A loop tryptophan, the second of an adjacent pair, stands out at this site on a CENP-V/GFA domain-containing protein, because the starting nanobody gathers framework, CDR1 and CDR3 residues around it. All structures and effects on binding described here are computed rather than measured, and may be mistaken.

The target sequence is: MTTKHWYNGSCHCGTVRFRVHLDTHFGTSKCNCTFCWKQRNWNVCGLKPEDFELLAGADLMSTYARKTETFELSHRFCAKCGTHTHGDGYLEEMGGAMVSVRVAALDDLNIEDLVSAPIYYCDGRRDNWWNPPEEIRHL

The starting nanobody, numbered sequentially rather than by an antibody scheme, is: QWQLVESGGGLVQAGGSLRLSCTASGFLSPNILIGWYRQTAGNEREWVAFISFFGDTNYADSVKGRFTISRDNAKNTVYLQMNSLKPEDTAVYYCAAVDTLNLKVSWGQGTPVTVSS

The two are predicted to dock like this:
């Protein structure tokens, strides 16, 4: 067990604010699938609801929701500035709610911590998310 | 390349045990949830047990206390220990991986389990 710390996050205009309880050693994820490419979607995944607290801006968030037979995932962004901050999903198989946070939305994450943490690159375009794609420099 | 390979199914008497294995052909990352579904003839697949990258588990009510899911990250393998088996546990068991970044599900081929009375 490693040490979790609370980190502050926000959208660009400051309307949506949150805090998240995470350990930088968890690593982050990137994928080359069409969704992740268009969204520039770089996340800390696999958080529980107790690791996330929305502090402001609930009434001014918008949602892009994606749903399959298996689970649903809502991507949250500020309605004023367009910044995506976090996502939440529901998967009954895991007891309900799950949370992810956009790395770029974190305000007080030390750059050295970020670059020393592992990044899991996934080749989602070829449905080979077990392995990194051949090219990652543009992700 | 192959994604999920199951093993360990078979015929067992009621009250007995089996251990199923599911091996992924690559690494399992934090965005991947992996676990087991089962399906009886004429019915939809139902989820059985799931485990996260961090080891968090969840079980269907019908198997709680009897089944245990675990993982061995070094081997990219997830196990389902099935104890106190009942005839109603008879099904084809499917390993499944859910990628929460890509909204994709990958399925294994299925391994049949028959529990006789």
């Amino acid at each position: 067990m490693t040490t979790k710390h609370w980190y502050n996050g926000s959208c660009h205009c400051g309307t949506v604010r949150f805090r998240v309880h995470l350990d930088t050693h968890f690593g982050t994820s990137k994928c080359n699938c069409t969704f992740c490419w268009k969204q520039r979607n770089w996340n800390v995944c696999g958080l529980k609801p107790e690791d996330f607290e929305l502090l402001a801006g609930a009434d001014l968030m918008s949602t892009y929701a994606r749903k399959t037979e298996t689970f649903e995932l809502s991507h949250r962004f500020c309605a004023k500035c367009g910044t995506h901050t976090h996502g939440d999903g529901y998967l009954e198989e895991m007891g309900g709610a799950m949370v992810s946070v956009r790395v770029a939305a974190l305000d007080d994450l030390n750059i050295e911590d970020l670059v020393s943490a592992p990044i899991y690159y996934c080749d989602g375009r070829r449905d080979n998310w077990w392995n990194p794609p051949e090219e990652i420099r543009h992700l | 390349q192959w994604q999920l390979v199951e093993s360990g199914g078979g015929l067992v008497q009621a009250g007995g045990s089996l251990r199923l294995s599911c091996t992924a052909s690559g690494f399992l990352s934090p965005n991947i949830l992996i676990g087991w579904y089962r399906q009886t003839a004429g019915n939809e697949r139902e989820w059985v047990a799931f485990i996260s990258f961090f080891g968090d588990t969840n079980y269907a009510d019908s198997v709680k206390g009897r089944f245990t899911i675990s993982r061995d990250n070094a081997k990219n393998t997830v196990y389902l220990q099935m104890n106190s088996l009942k005839p109603e546990d008879t099904a084809v068991y499917y390993c499944a991986a859910v990628d929460t970044l890509n909204l994709k599900v990958s399925w294994g081929q299925g391994t049949p389990v028959t529990v006789s009375s």

Each round mutates the working design, the best nanobody so far. The first changes Leu103 to Pro in CDR3 and gives a poorer predicted binder. Leucine lies against target Arg66, Phe71 and Leu73. Proline may cover this patch less well or distort the loop, but the mutant cannot be placed reliably enough to tell.

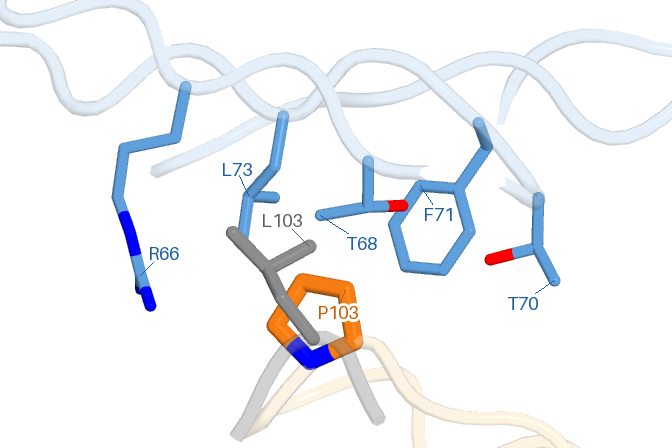
Leu103 to Pro, with the old side chain gray, the new one orange, and target residues including Arg66, Phe71 and Leu73 blue. Dashes in these pictures mark polar contacts in a single prediction; the description keeps to bonds found in a majority of the models.

Mutating Phe27 to Leu in CDR1 leaves predicted binding about the same. Leucine keeps the contact with target Tyr120 and the backbone hydrogen bond to target Trp130, but no longer packs against that tryptophan. The phenyl ring seems dispensable, though the working design keeps it.

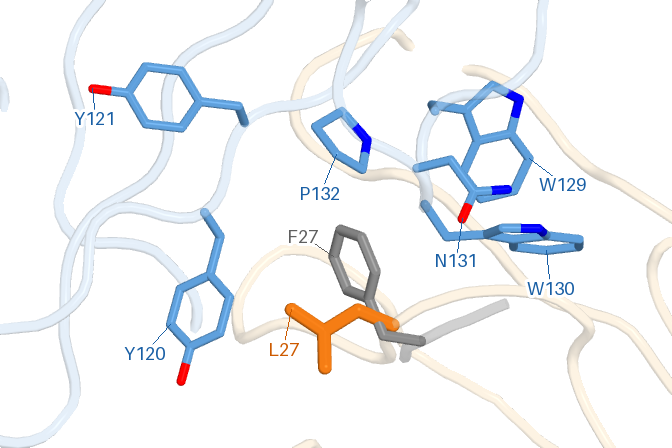
Phe27 to Leu beside target Tyr120 and Trp130.

Phe54 to Val, in CDR2, makes a comparable predicted binder and is not adopted. The smaller side chain still meets target Phe26 but loses Gly46, suggesting that a modest hydrophobic contact can stand in for the ring.

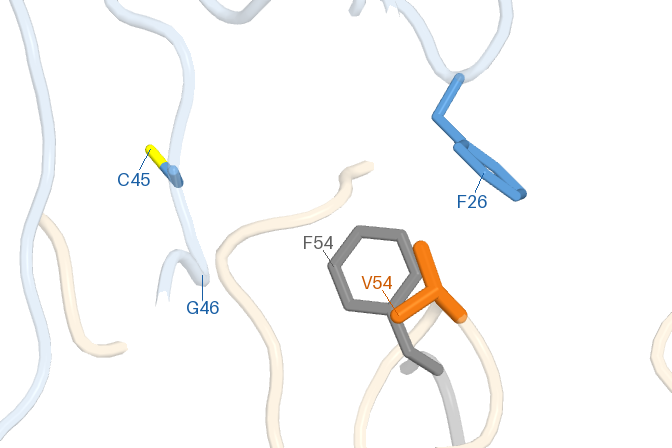
Phe54 to Val with target Phe26, Cys45 and Gly46.

The fourth round pairs Phe54 to Tyr with Asn58 to Asp in CDR2, producing a poorer predicted binder. Tyrosine stays on target Phe26 and hydrogen bonds to the backbone of Gly27. Aspartate loses the asparagine's hydrogen bonds to the backbone of target Glu92 and Glu93. Replacing a donor with a negative charge beside two glutamates is the likelier fault, although the pairing leaves this unproven.

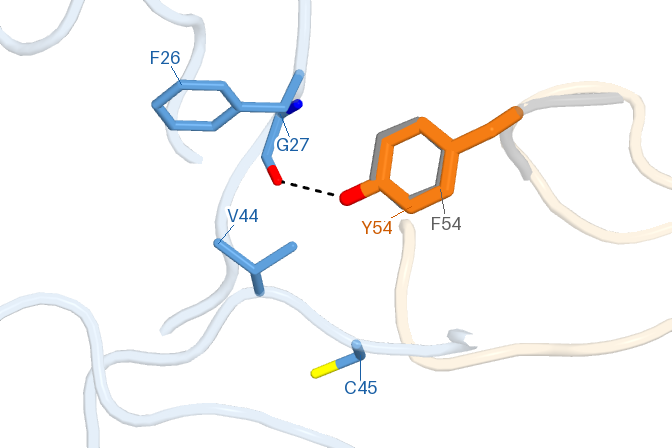
Phe54 to Tyr near target Phe26, Gly27 and Val44, with the old binder laid onto the new pose.

With Ile32 to Leu in CDR1 and Asn58 to Ser, the nanobody is a poorer predicted binder. The original residues meet target Trp129 and the Glu92 to Met94 loop, respectively. Serine may be too short to preserve the hydrogen bonds, but there is no dependable pose in which to check.

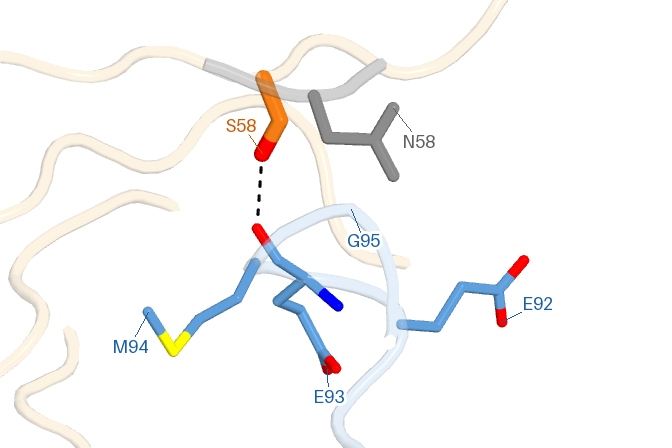
Asn58 to Ser beside target Glu92, Glu93 and Met94.

Pro30 to Ala in CDR1, together with Asn102 to Leu in CDR3, yields a far poorer predicted binder. Beforehand, the proline rests on target Tyr120 and the asparagine on target Cys33. Lost loop rigidity or a misplaced hydrophobic group could be responsible, but the mutant's contacts are too uncertain to say.

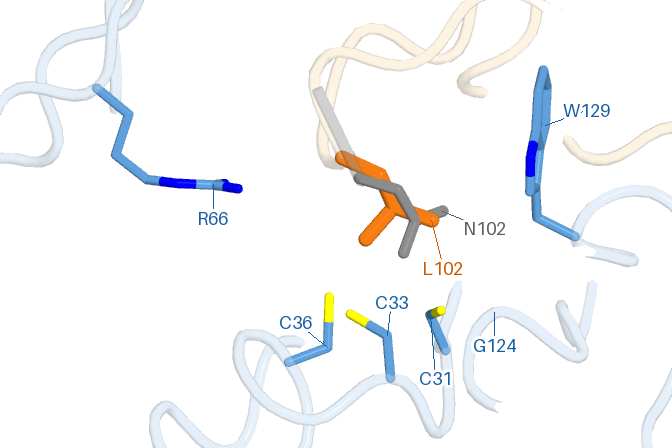
Asn102 to Leu near target Cys31, Cys33 and Trp129.

The seventh round combines Pro30 to Arg with Phe54 to Leu, and the result is a poorer predicted binder. Arginine leaves target Tyr120 for Phe26 and the backbone of Cys45, while leucine makes no stable contact. The new hydrogen bond apparently fails to repay the lost packing.

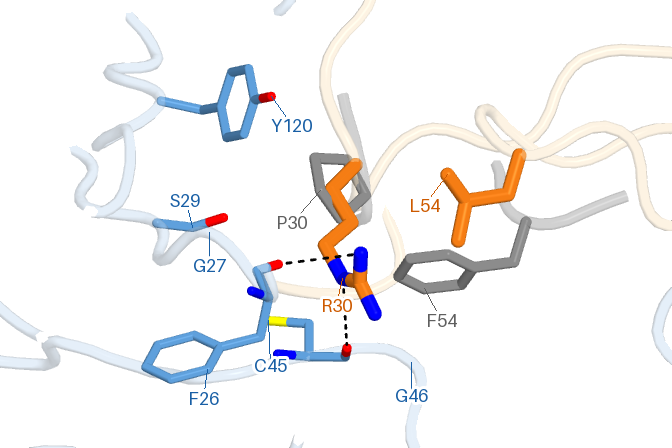
Pro30 to Arg and Phe54 to Leu with target Phe26, Cys45 and Tyr120.

Changing Asn31 to Glu and Ile32 to Met in CDR1 makes little predicted difference. Glutamate preserves the hydrogen bond to target Ser29 but loses contact with Cys45, and methionine trades target Trp129 for Trp130. These exchanges seem to balance, and the starting nanobody remains the working design.

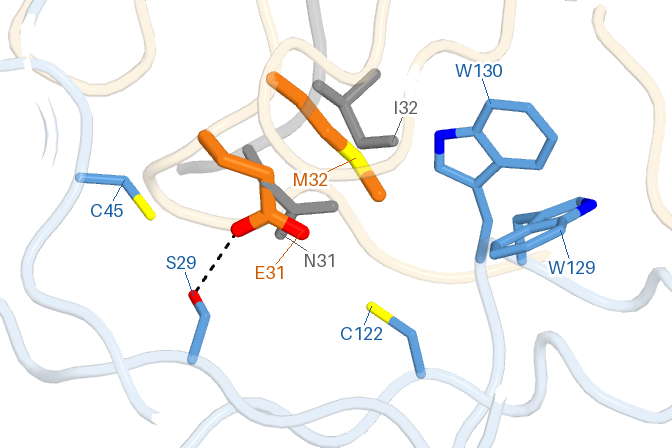
Asn31 to Glu and Ile32 to Met with target Ser29, Trp129 and Trp130.

Asn58 to Asp, joined by Ser106 to Thr in CDR3, gives a far poorer predicted binder. No reliable pose emerges. Aspartate again removes a donor from beside the target's acidic loop, and threonine's extra methyl might crowd target Trp129, where serine packs, but their effects cannot be separated.

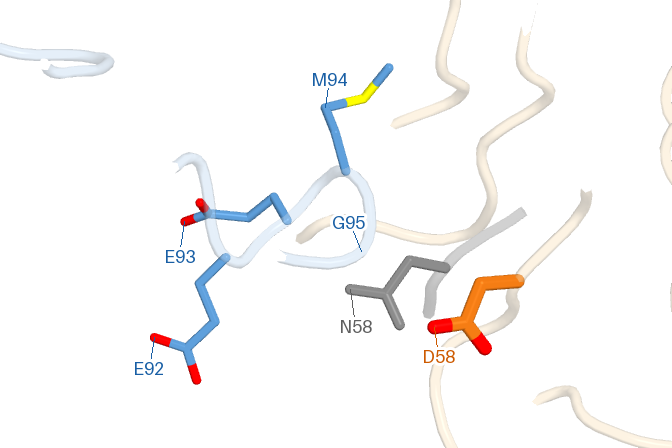
Asn58 to Asp beside target Glu92, Glu93 and Met94.

The tenth round mutates Asn31 to His and Phe54 to Tyr, giving a better predicted binder that becomes the working design. Histidine keeps the hydrogen bond to target Ser29 and the contact with Cys45, and now also packs against that serine. Tyrosine retains target Phe26 and Gly46 while adding a hydrogen bond to the Cys45 backbone. Both combine a flat ring with a polar group, which plausibly suits this mixed surface, though neither can be credited alone. Tyrosine's presence here also strengthens the suspicion against aspartate in the fourth round.

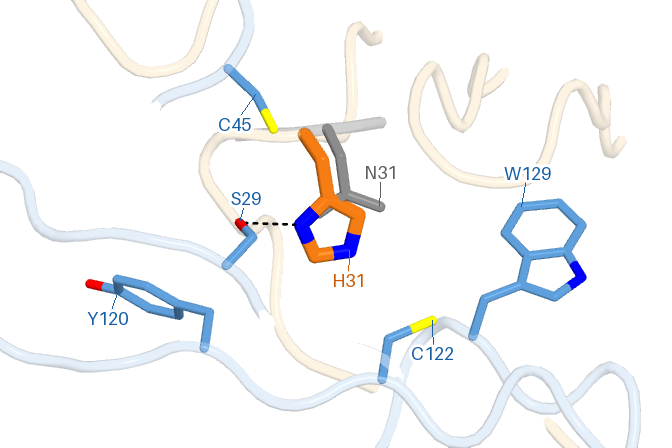
Asn31 to His among target Ser29, Cys45 and Tyr120.

Tyr54 to Leu, with Lys104 to Tyr in CDR3, makes a far poorer predicted binder than this new working design. Leucine holds only target Phe26, giving up Gly46 and the hydrogen bond to Cys45. The new Tyr104 still meets target Trp129 but replaces a salt bridge to Asp127 with a hydrogen bond. Either loss could contribute.

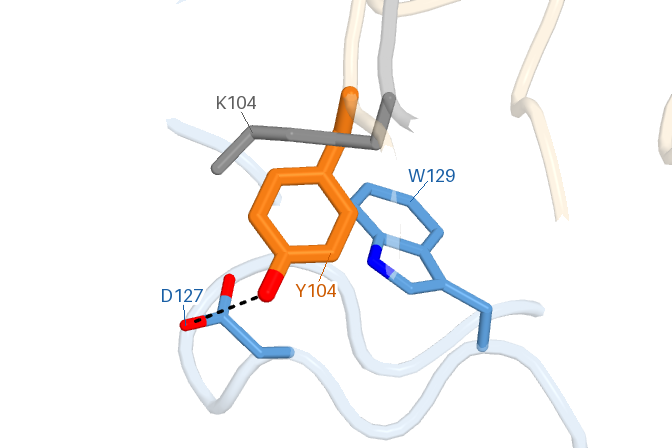
Lys104 to Tyr with target Asp127 and Trp129.

Mutating Ile34 to Met in CDR1 and Asn102 to Ser produces a better predicted binder, and both are carried forward. Asparagine only grazes the target by this stage, whereas the smaller serine settles against target Trp129. Position 34 has no stable target contact before or after, so any effect there is presumably indirect. Backbone hydrogen bonds to target Trp130 and Arg66 disappear elsewhere, so the contacts explain the gain only partly.

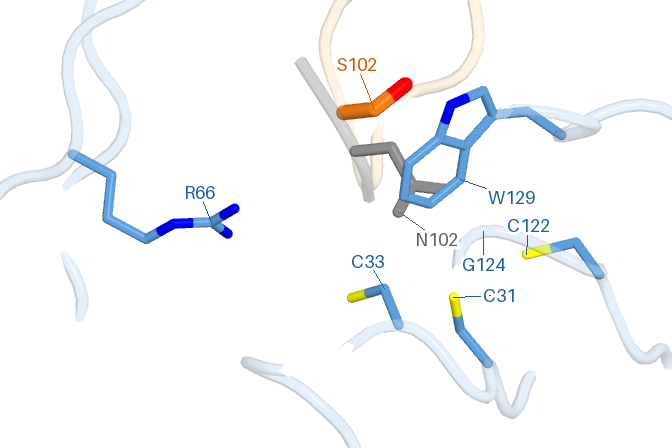
Asn102 to Ser near target Cys33, Cys122 and Trp129.

In the thirteenth round, Asn58 to Asp and Val98 to Glu, the latter in CDR3, give a poorer predicted binder. Glutamate reaches target Thr70 and Phe71, whereas valine scarcely touched the target. However, aspartate disengages, the pose shifts, and nanobody Tyr37 loses its hydrogen bond to target Glu93, consistent with repulsion from the acidic loop.

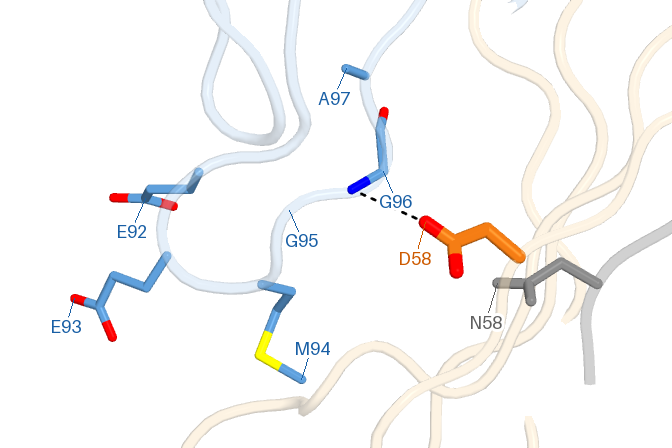
Asn58 to Asp alongside target Glu92, Glu93, Met94 and Gly95.

Asp99 to Asn, in CDR3, yields a better predicted binder and enters the working design. The residue still lies against target Trp129 and Trp130 and now hydrogen bonds to the Trp129 backbone. This lone mutation removes a charge and supplies a donor with almost no change in size, and either feature may help beside the tryptophans.

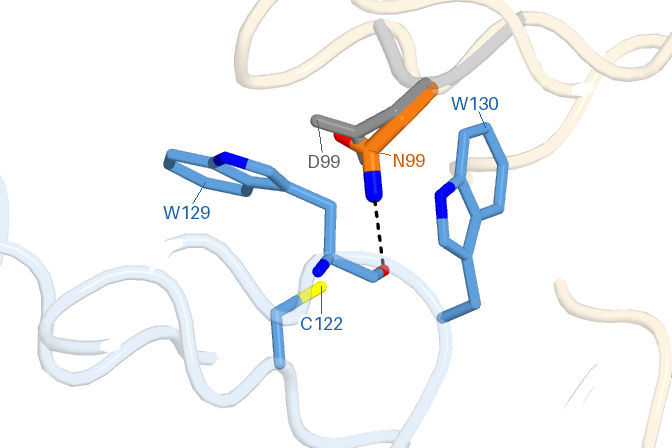
Asp99 to Asn with target Cys122, Trp129 and Trp130.

With Ser52 to Asn in CDR2, predicted binding is essentially unchanged, so serine stays. Asparagine turns a glancing contact into a hydrogen bond to the backbone of target Gly46, while nanobody Trp47 loses its packing on target Glu92. An added hydrogen bond need not bring a net gain.

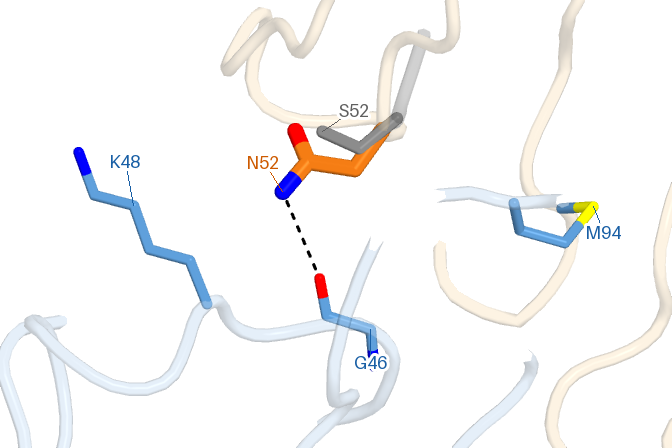
Ser52 to Asn near target Gly46, Lys48 and Met94.

Ser29 to Val in CDR1 and Asp56 to Leu in CDR2 together make a far poorer predicted binder. The two positions still touch target Tyr120 and Lys48, respectively. Leucine removes a like charge near target Asp51 but cannot complement the lysine's charge, and nanobody Tyr54 loses its hydrogen bond to target Cys45. Disturbance of CDR2 may therefore outweigh any relief of repulsion.

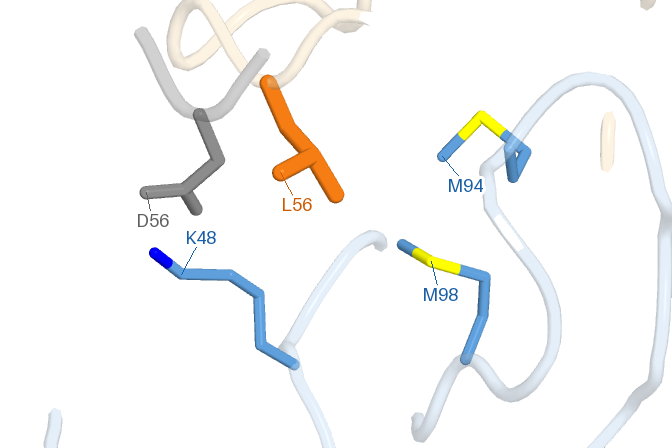
Asp56 to Leu with target Lys48, Met94 and Met98.

The best design overall carries Asn31 to His, Ile34 to Met, Phe54 to Tyr, Asp99 to Asn and Asn102 to Ser. It is a far better predicted binder than the start, with a confidently modelled interface.

Its sequence is: QWQLVESGGGLVQAGGSLRLSCTASGFLSPHILMGWYRQTAGNEREWVAFISFYGDTNYADSVKGRFTISRDNAKNTVYLQMNSLKPEDTAVYYCAAVNTLSLKVSWGQGTPVTVSS

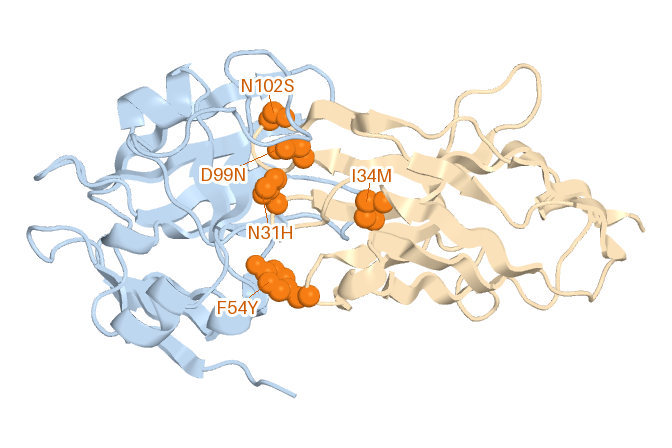
The final complex, with the target pale blue, the binder pale orange and the mutated side chains as orange spheres.

Against this target, the predictions favor compact, neutral polar residues beside target Trp129 and Trp130, most clearly nanobody Asn99 and more tentatively Ser102. They favor hydrogen-bonding rings at nanobody positions 31 and 54, facing target Ser29, Phe26 and Cys45. They also favor keeping the nanobody's Asn58 amide against the acidic loop, its hydrophobic Leu103 against target Phe71 and Leu73, and its Pro30 against target Tyr120, along with the complementary charges of nanobody Lys104 and Asp56. The changes to avoid are proline at position 103 and, on the evidence of paired mutations only, aspartate or serine at 58 and leucine at 54.